# Mutating a nanobody against a PIN family toxin

The target is a putative PIN family toxin component of a toxin-antitoxin system from Cytophagales.

Target sequence: MSAKRAILDTNLWISFLISKNTLIETLLSTKKLQLVFSNELLDEFIEVAKRPKLKAYFTSNSVENLLRLFSEYAELIEVTSVINICRDYKDNFLLALAIDSQADFLVTGDNDLLVLKNIRDTEIISFAELIEKLKA

Starting nanobody, numbered sequentially rather than by an antibody scheme: EVQLVESGGGLVQPGGSLRLSCTTSTSLRYLLRTGWYRQAPGKQRELVASIIIGGITSYADSMKGRFTISRDNARNTVFLEMNNLTTEDTAVYYCNAGRTGRADSKDSYWGQGTQVTVSS

Co-folded model of the target and the binder:
Amino acid sequence: MSAKRAILDTNLWISFLISKNTLIETLLSTKKLQLVFSNELLDEFIEVAKRPKLKAYFTSNSVENLLRLFSEYAELIEVTSVINICRDYKDNFLLALAIDSQADFLVTGDNDLLVLKNIRDTEIISFAELIEKLKA
Amino acid sequence: EVQLVESGGGLVQPGGSLRLSCTTSTSLRYLLRTGWYRQAPGKQRELVASIIIGGITSYADSMKGRFTISRDNARNTVFLEMNNLTTEDTAVYYCNAGRTGRADSKDSYWGQGTQVTVSS
């Protein structure tokens, strides 16, 4: 059975670093989940992780360890679609990534995305919903 | 598909140096990892060095500061600087790149290899 392919937004990754949540590492190492990324999403994560207000929550190598995790378990997608459904450019970019990657899930806490339910064959769900779907 | 072309191999005396180059057909920014492997006759292919997103490098323990991996994103080229070479470094050196994590080998690409021979 192949792993489910998921896009996780930047705020979710930052939340995992702050809370030191290790569940995602387990899902990746047991091959239940395949990460889907683009250069733009990686650049956004790196930029946010460097902000002074957030650096106080990170250990000296926690960002490096996460980047090693991405390189081991992620798939890097070039995004070429243009989507204009949402007001926020970042949200439209995530939808475009979902279309171009054909990911199974777009995982977010953003209600503007969650209200859409789907984009093509990609389900738009919360992290809690992802965990429930992976238990089945 | 990604094509990788190695160059810079050759014959060198013990204690010498070589710089290997690997040119990729796509931008290095679309590759999660690039790296160098080597295979000596009768041995398994082994990792020498890798560089991943964010510029993070890794080296096999036996390379202990003698080898340096780097990349030039503008020229889509990955380099391996090899110093203080010994006969034990004689092997075919292969460039490797991947778009996905190591668990999905079908998006892993290999060059044809370049021969390095360390002999007096």

All structures and binding outcomes here are computational predictions, and none has been measured.

## Lysine in place of Arg102

Arg102, in the binder's CDR3, forms a salt bridge with target Glu72. Introducing lysine has no appreciable effect on predicted binding. The lysine pairs with target Glu75 instead and rests against Gln34, so one salt bridge seems to substitute for another. The starting design remains the incumbent, the best so far.

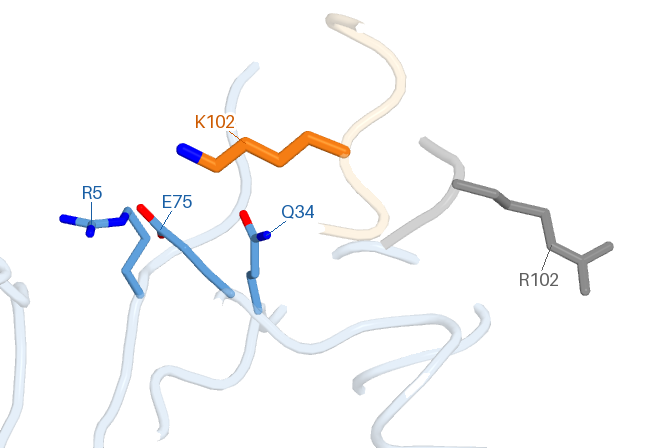
Lysine in place of Arg102 near target Arg5, Gln34 and Glu75, with the old binder overlaid on the new pose (old side chain gray, new orange, target residues blue). In every panel, a dashed line is a polar contact in that particular model; the text goes by what most predictions agree on, which may be fewer bonds.

## Leucine in place of Tyr30, lysine in place of Gly101

Tyr30 in CDR1 lies against target Glu78, while Gly101 in CDR3 makes a backbone hydrogen bond with target Ala74. The mutant's predicted affinity comes out far ahead, and it becomes the incumbent.

The nanobody shifts. Leu30 only grazes target Leu76, and Lys101 bonds through its backbone to target Gln34. Binder Arg99 and Thr100 release target Leu76 and Glu75, while binder Leu32 and Arg33 settle against target Ser71, with Arg33 hydrogen-bonding to its backbone. The new seating may explain the gain, but neither mutation can be credited alone.

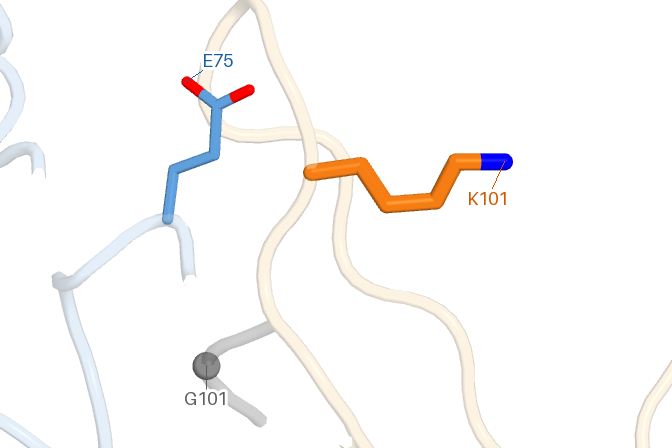
Lysine in place of Gly101 near target Glu75, with the old binder overlaid on the new pose.

## Phenylalanine in place of Asp104

Asp104 in CDR3 makes a backbone hydrogen bond to target Gln34. Phenylalanine gives an improved predicted affinity and is carried forward.

The ring nestles among target Ala3, Lys31, Gln34 and Tyr73, and binder Ile53 gains contact with target Ser71. Covering these methyl, methylene and aromatic surfaces probably outweighs the loss of a hydrogen bond from binder Lys106 to the target's Glu72 backbone.

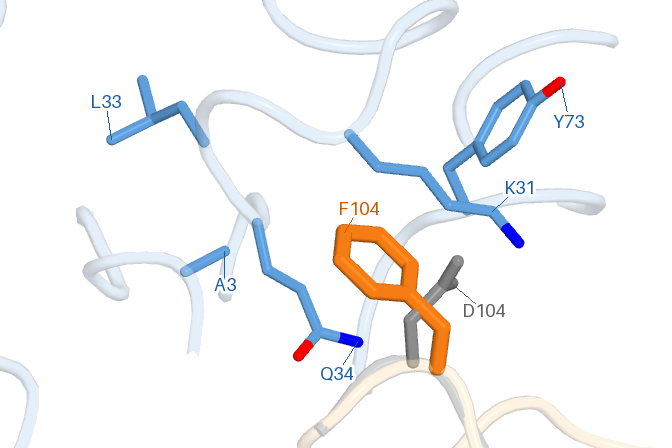
Phenylalanine in place of Asp104 among target Ala3, Lys31, Gln34 and Tyr73.

## Glutamine in place of Leu32 and Ile52, tyrosine in place of Ile56

Leu32 touches target Ser71 and Leu76. In CDR2, Ile52 meets target Arg68 and Ser71, and Ile56 meets target Glu64 and Leu67. After these mutations, the binder is predicted to bind far more loosely, and the incumbent stands. No reliable pose emerges. Making these aliphatic contacts more polar or bulkier all at once plausibly disrupts their fit.

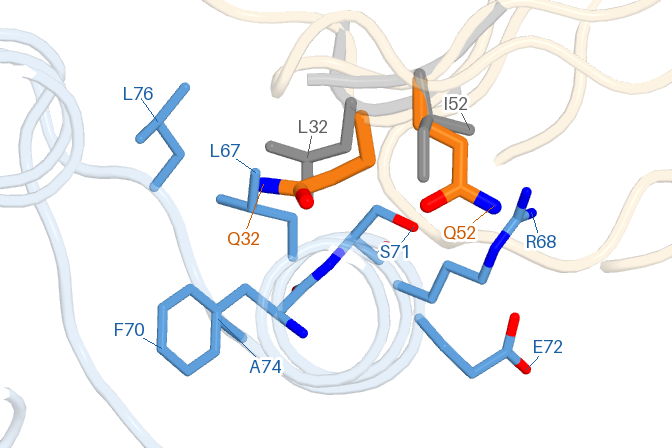
Glutamine in place of Leu32 and Ile52, overlaid on the earlier pose near target Arg68, Ser71 and Leu76.

## Arginine in place of Leu30

Leu30 skims target Asn39, Leu76 and Glu78. With arginine here, predicted binding is greatly reduced, and leucine stays.

Arg30 forms a salt bridge with target Glu78, and binder Leu32 and Ile53 reach target Phe37, but binder Arg33 loses its hold on target Ser71. The new ion pair may draw CDR1 away from a more valuable contact.

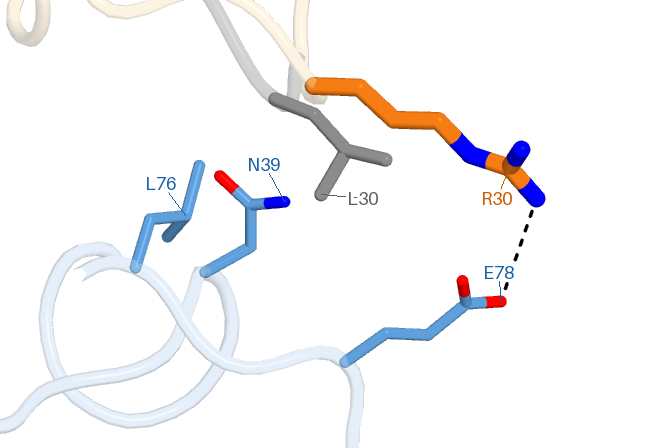
Arginine in place of Leu30 near target Asn39, Leu76 and Glu78.

## Tyrosine in place of Lys101, valine in place of Phe104

The Lys101 backbone bonds to target Gln34, which also borders Phe104. Together the mutations severely impair predicted binding and are dropped.

Tyr101 leans on target Gln34, Val104 finds no lasting partner, and binder Arg33 and Ile53 leave target Ser71. Valine may be too short to replace the ring, although tyrosine could share the blame.

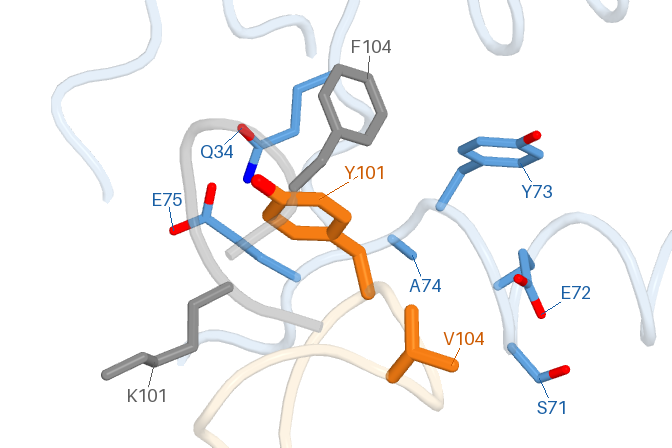
Tyrosine in place of Lys101 and valine in place of Phe104 near target Gln34 and Tyr73, with the old binder overlaid on the new pose.

## Valine in place of Leu32, methionine in place of Phe104

Leu32 sits against target Ser71 and Leu76, and Phe104 spans target Ala3, Lys31, Gln34 and Tyr73. The mutant's computed affinity falls behind the incumbent's, so neither mutation is kept.

Val32 retains leucine's partners, but Met104 reaches only Gln34 and Tyr73. Binder Arg33 and Thr100 also lose packing contacts. Thinner coverage of the target is a likely cause.

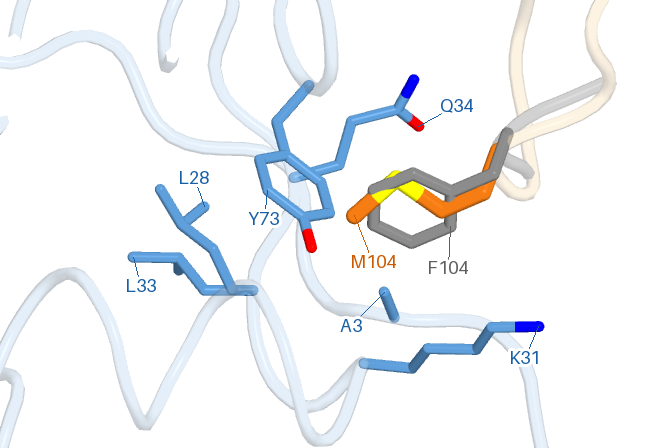
Methionine in place of Phe104 near target Ala3, Lys31, Gln34 and Tyr73.

## Methionine in place of Leu32

This mutant alters only Leu32, the CDR1 contact with target Ser71 and Leu76. Predicted affinity is conserved, and the incumbent is unchanged. Methionine touches the same residues, suggesting that either medium-sized hydrophobic side chain suits this spot.

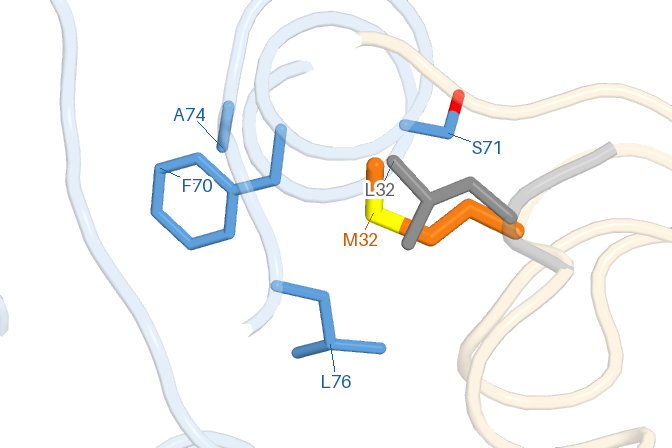
Methionine in place of Leu32 beside target Ser71 and Leu76.

## Phenylalanine in place of Leu31, methionine in place of Leu32, asparagine in place of Ser108

Leu32 contacts target Ser71 and Leu76, whereas Leu31 in CDR1 and Ser108 in CDR3 have no persistent target partner. After these mutations, the binder is predicted to bind tighter, and all three are carried forward.

Met32 keeps the same neighbours, and neither Phe31 nor Asn108 steadily touches the target, so contacts do not explain the gain. Since methionine alone was neutral, the other mutations may contribute indirectly, perhaps through loop shape.

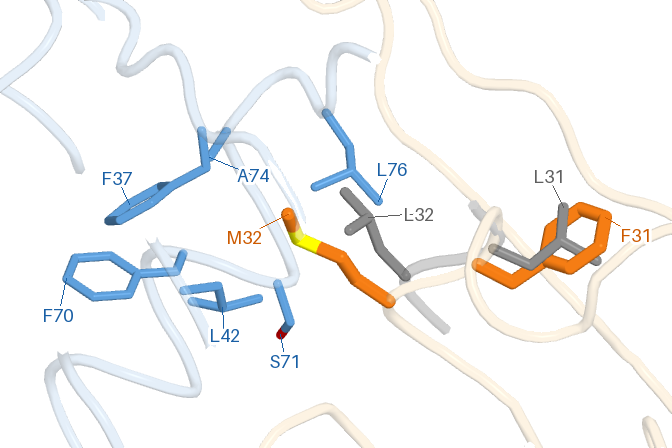
Phenylalanine in place of Leu31 and methionine in place of Leu32 near target Phe37, Ser71 and Leu76.

## Glutamate in place of Ile53, lysine in place of Arg102

Ile53 in CDR2 rests on target Leu42, Leu67 and Ser71. Arg102 now lies against the like-charged target Arg5. With both mutations, predicted binding is sharply reduced, and the incumbent holds.

The mutant has no dependable pose. Burying a carboxylate between leucines is the likelier problem, since Lys102 was tolerated earlier, albeit in a different pose.

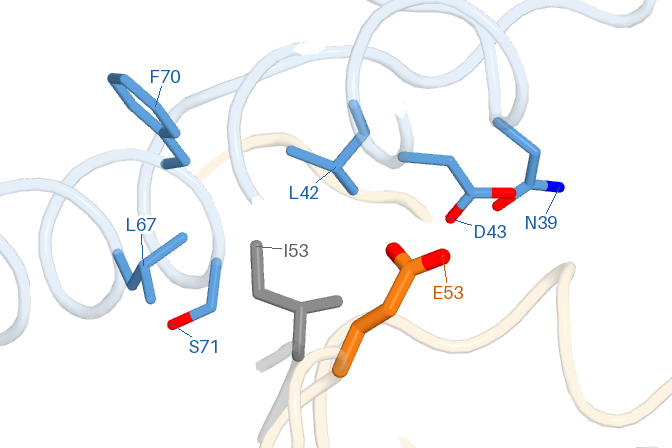
Glutamate in place of Ile53, overlaid on the earlier pose near target Leu42, Leu67 and Ser71.

## Leucine in place of Met32 and Ile53, aspartate in place of Phe104

Met32 and Ile53 flank target Ser71, and Phe104 covers the target's patch around Tyr73. The combination impairs predicted binding and is set aside.

Both leucines stay well packed. Asp104 forms a salt bridge with target Lys31 and a backbone hydrogen bond to Gln34, but gives up the ring's packing. That trade probably costs affinity, consistent with the earlier comparison at position 104.

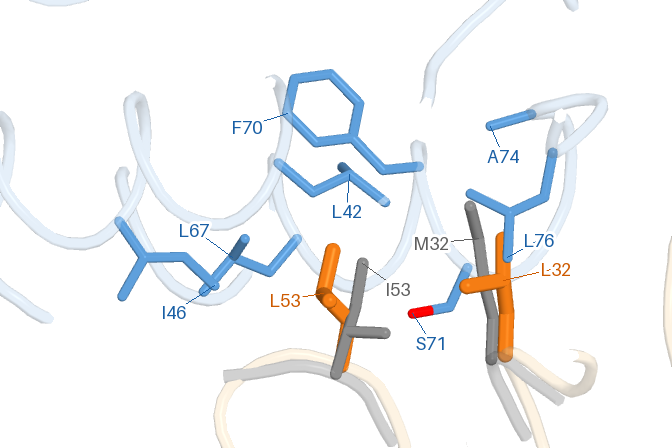
Leucine in place of Met32 and Ile53 near target Leu42, Leu67, Phe70 and Ser71.

## Asparagine in place of Arg33, tryptophan in place of Arg102, leucine in place of Phe104

Arg33 bonds to the target's Ser71 backbone, Arg102 abuts target Arg5, and Phe104 lies by target Tyr73. In predicted affinity the mutant trails the incumbent and is discarded.

Trp102 lies on Arg5 without charge repulsion, and Leu104 keeps the ring's partners. Asn33, however, makes no stable contact, and binder Ile53 also leaves Ser71. The shorter side chain at position 33 is a plausible, though unisolated, cause.

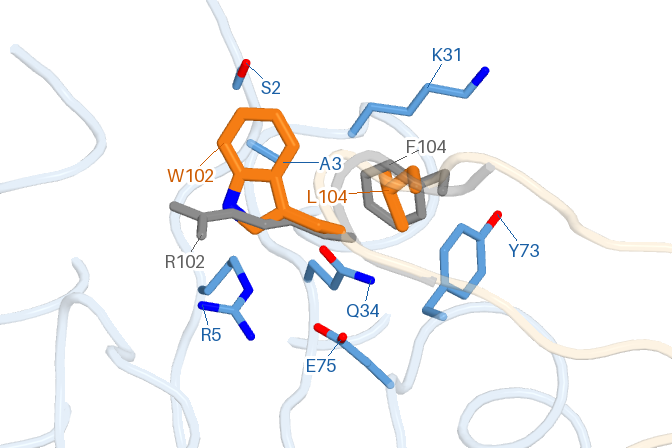
Tryptophan in place of Arg102 and leucine in place of Phe104 near target Arg5, Gln34 and Tyr73.

## Phenylalanine in place of Leu30, proline in place of Arg102, aspartate in place of Phe104

Leu30 brushes target Leu76, while Arg102 and Phe104 engage target Arg5 and the Tyr73 patch. These mutations give a badly compromised predicted affinity and are not retained.

Phe30 remains peripheral, Pro102 and Asp104 disengage, and binder Arg33 and Ile53 lose target Ser71. New contacts with target Arg68 and Leu76 evidently fail to compensate. Proline may distort CDR3 just as the loop loses its aromatic anchor.

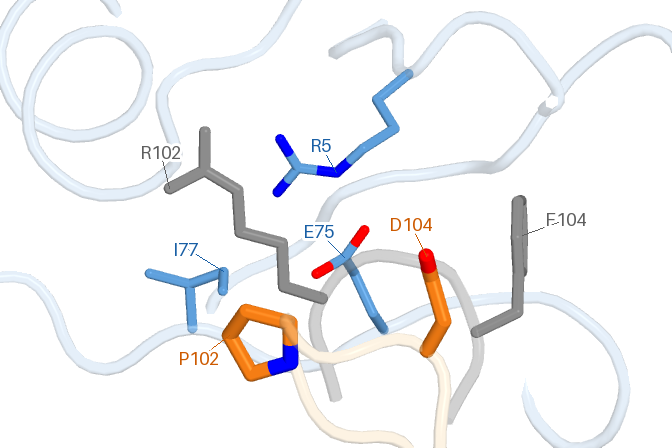
Proline in place of Arg102 and aspartate in place of Phe104 near target Arg5 and Glu75, with the old binder overlaid on the new pose.

## Asparagine in place of Arg29, phenylalanine in place of Met32, tryptophan in place of Ile52

Arg29 in CDR1 contacts target Asn39 and forms a salt bridge with Asp43. Met32 and Ile52 both touch target Ser71. The mutated binder is expected to bind much more loosely, so the incumbent remains.

Asn29 loses the salt bridge. Phe32 spreads onto target Leu42, Phe70 and Ala74, and Trp52 onto target Glu64 and Leu67, but binder Arg33 detaches from Ser71. The large rings may gain surface at the expense of fit.

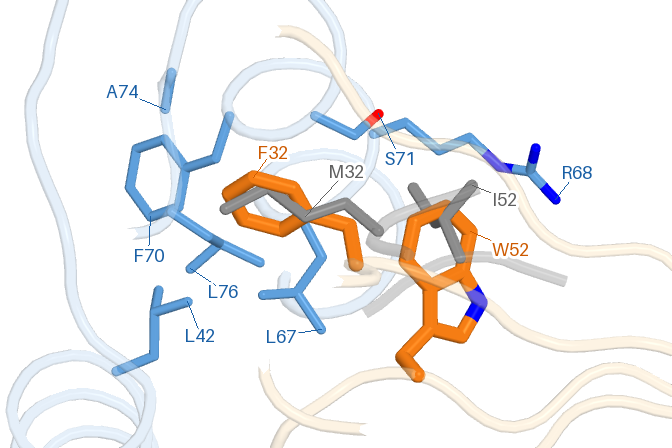
Phenylalanine in place of Met32 and tryptophan in place of Ile52 near target Leu42, Leu67, Ser71 and Leu76.

## Threonine in place of Gly54, tyrosine in place of Phe104

Gly54 in CDR2 lightly touches target Ile46, Lys50 and Leu67, and Phe104 occupies the Tyr73 patch. With this pair, modelled binding is much reduced, and neither is adopted.

Tyr104 hydrogen-bonds to the backbone of target Leu33 and Gln34 but leaves Ala3. Thr54 presses on target Ile46 and Leu67, while binder Ile53 loses Leu42, Leu67 and Ser71. Threonine may crowd out its neighbour, though tyrosine's role cannot be separated.

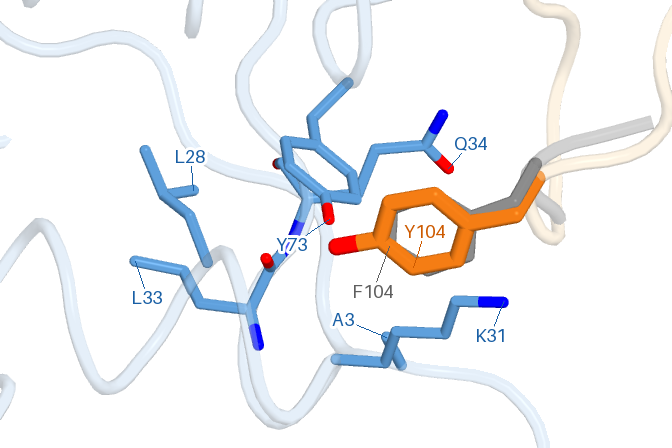
Tyrosine in place of Phe104 near target Lys31, Leu33, Gln34 and Tyr73.

## Methionine in place of Ile56

Ile56 lies against target Glu64 and Leu67. Methionine leaves predicted binding essentially unchanged, and isoleucine stays. The longer chain also reaches target Arg68, but binder Ser58 loses its hydrogen bond to that residue, and the effects may cancel.

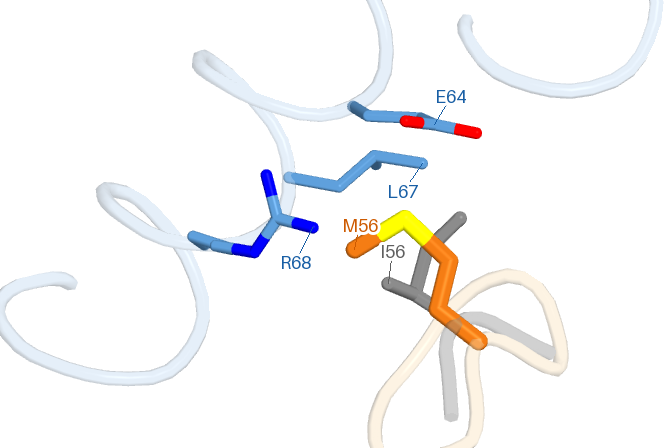
Methionine in place of Ile56 beside target Glu64, Leu67 and Arg68.

## Histidine in place of Thr100, asparagine in place of Arg102

Thr100 bonds to the target's Glu72 backbone and touches Tyr73, while Arg102 adjoins target Arg5. The mutant's predicted affinity comes out far behind, and the incumbent is kept.

His100 preserves threonine's contacts, and Asn102 leaves Arg5, only skirting target Gln34. Binder Arg33 and Ile53 lose their packing against target Ser71, which may outweigh any relief of charge repulsion.

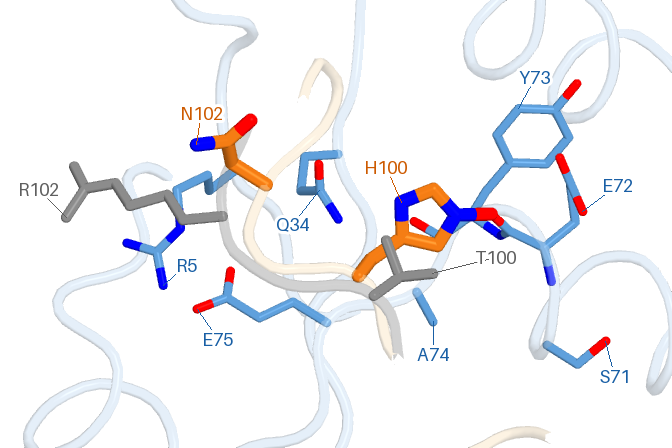
Histidine in place of Thr100 and asparagine in place of Arg102 near target Arg5, Gln34, Glu72 and Tyr73.

## What the target asks of a binder

The best design carries Leu30, Phe31, Met32, Lys101, Phe104 and Asn108. It has a confidently modelled interface and is predicted to bind far better than the starting nanobody.

Final sequence: EVQLVESGGGLVQPGGSLRLSCTTSTSLRLFMRTGWYRQAPGKQRELVASIIIGGITSYADSMKGRFTISRDNARNTVFLEMNNLTTEDTAVYYCNAGRTKRAFSKDNYWGQGTQVTVSS

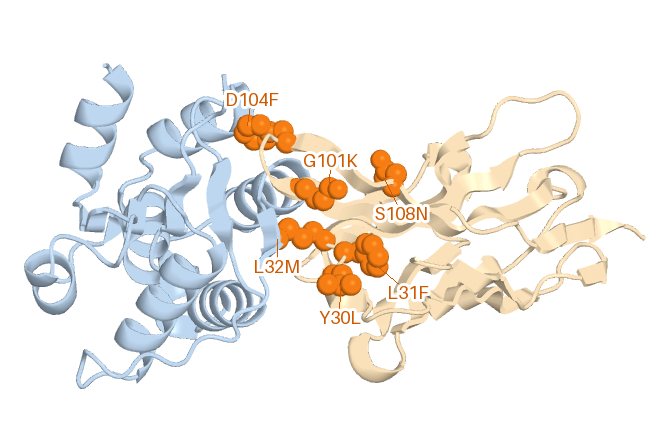
The final complex, with the target pale blue, the binder pale orange and the mutated side chains as orange spheres.

The predictions favor a close fit around target Ser71, with binder Arg33 bonding to its backbone, leucine or methionine at position 32, and aliphatic residues at 52, 53 and 56 along the target's Leu42, Leu67 and Arg68. In CDR3, they favor phenylalanine at 104 against target Ala3, Lys31, Gln34 and Tyr73. Polar contacts complete the interface: binder Arg29 with target Asp43, Ser58 with Arg68, Thr100 and Lys106 with Glu72, and the backbone of Lys101 and Ala103 with Gln34.

The predictions disfavor arginine at binder position 30 and aspartate at 104, even though each can form a salt bridge. More tentatively, since these mutations came in combinations, they argue against charge at 53, large rings at 32 and 52, and replacing Gly54. Added contacts repeatedly fail to improve predicted affinity when the binder's grip around target Ser71 loosens.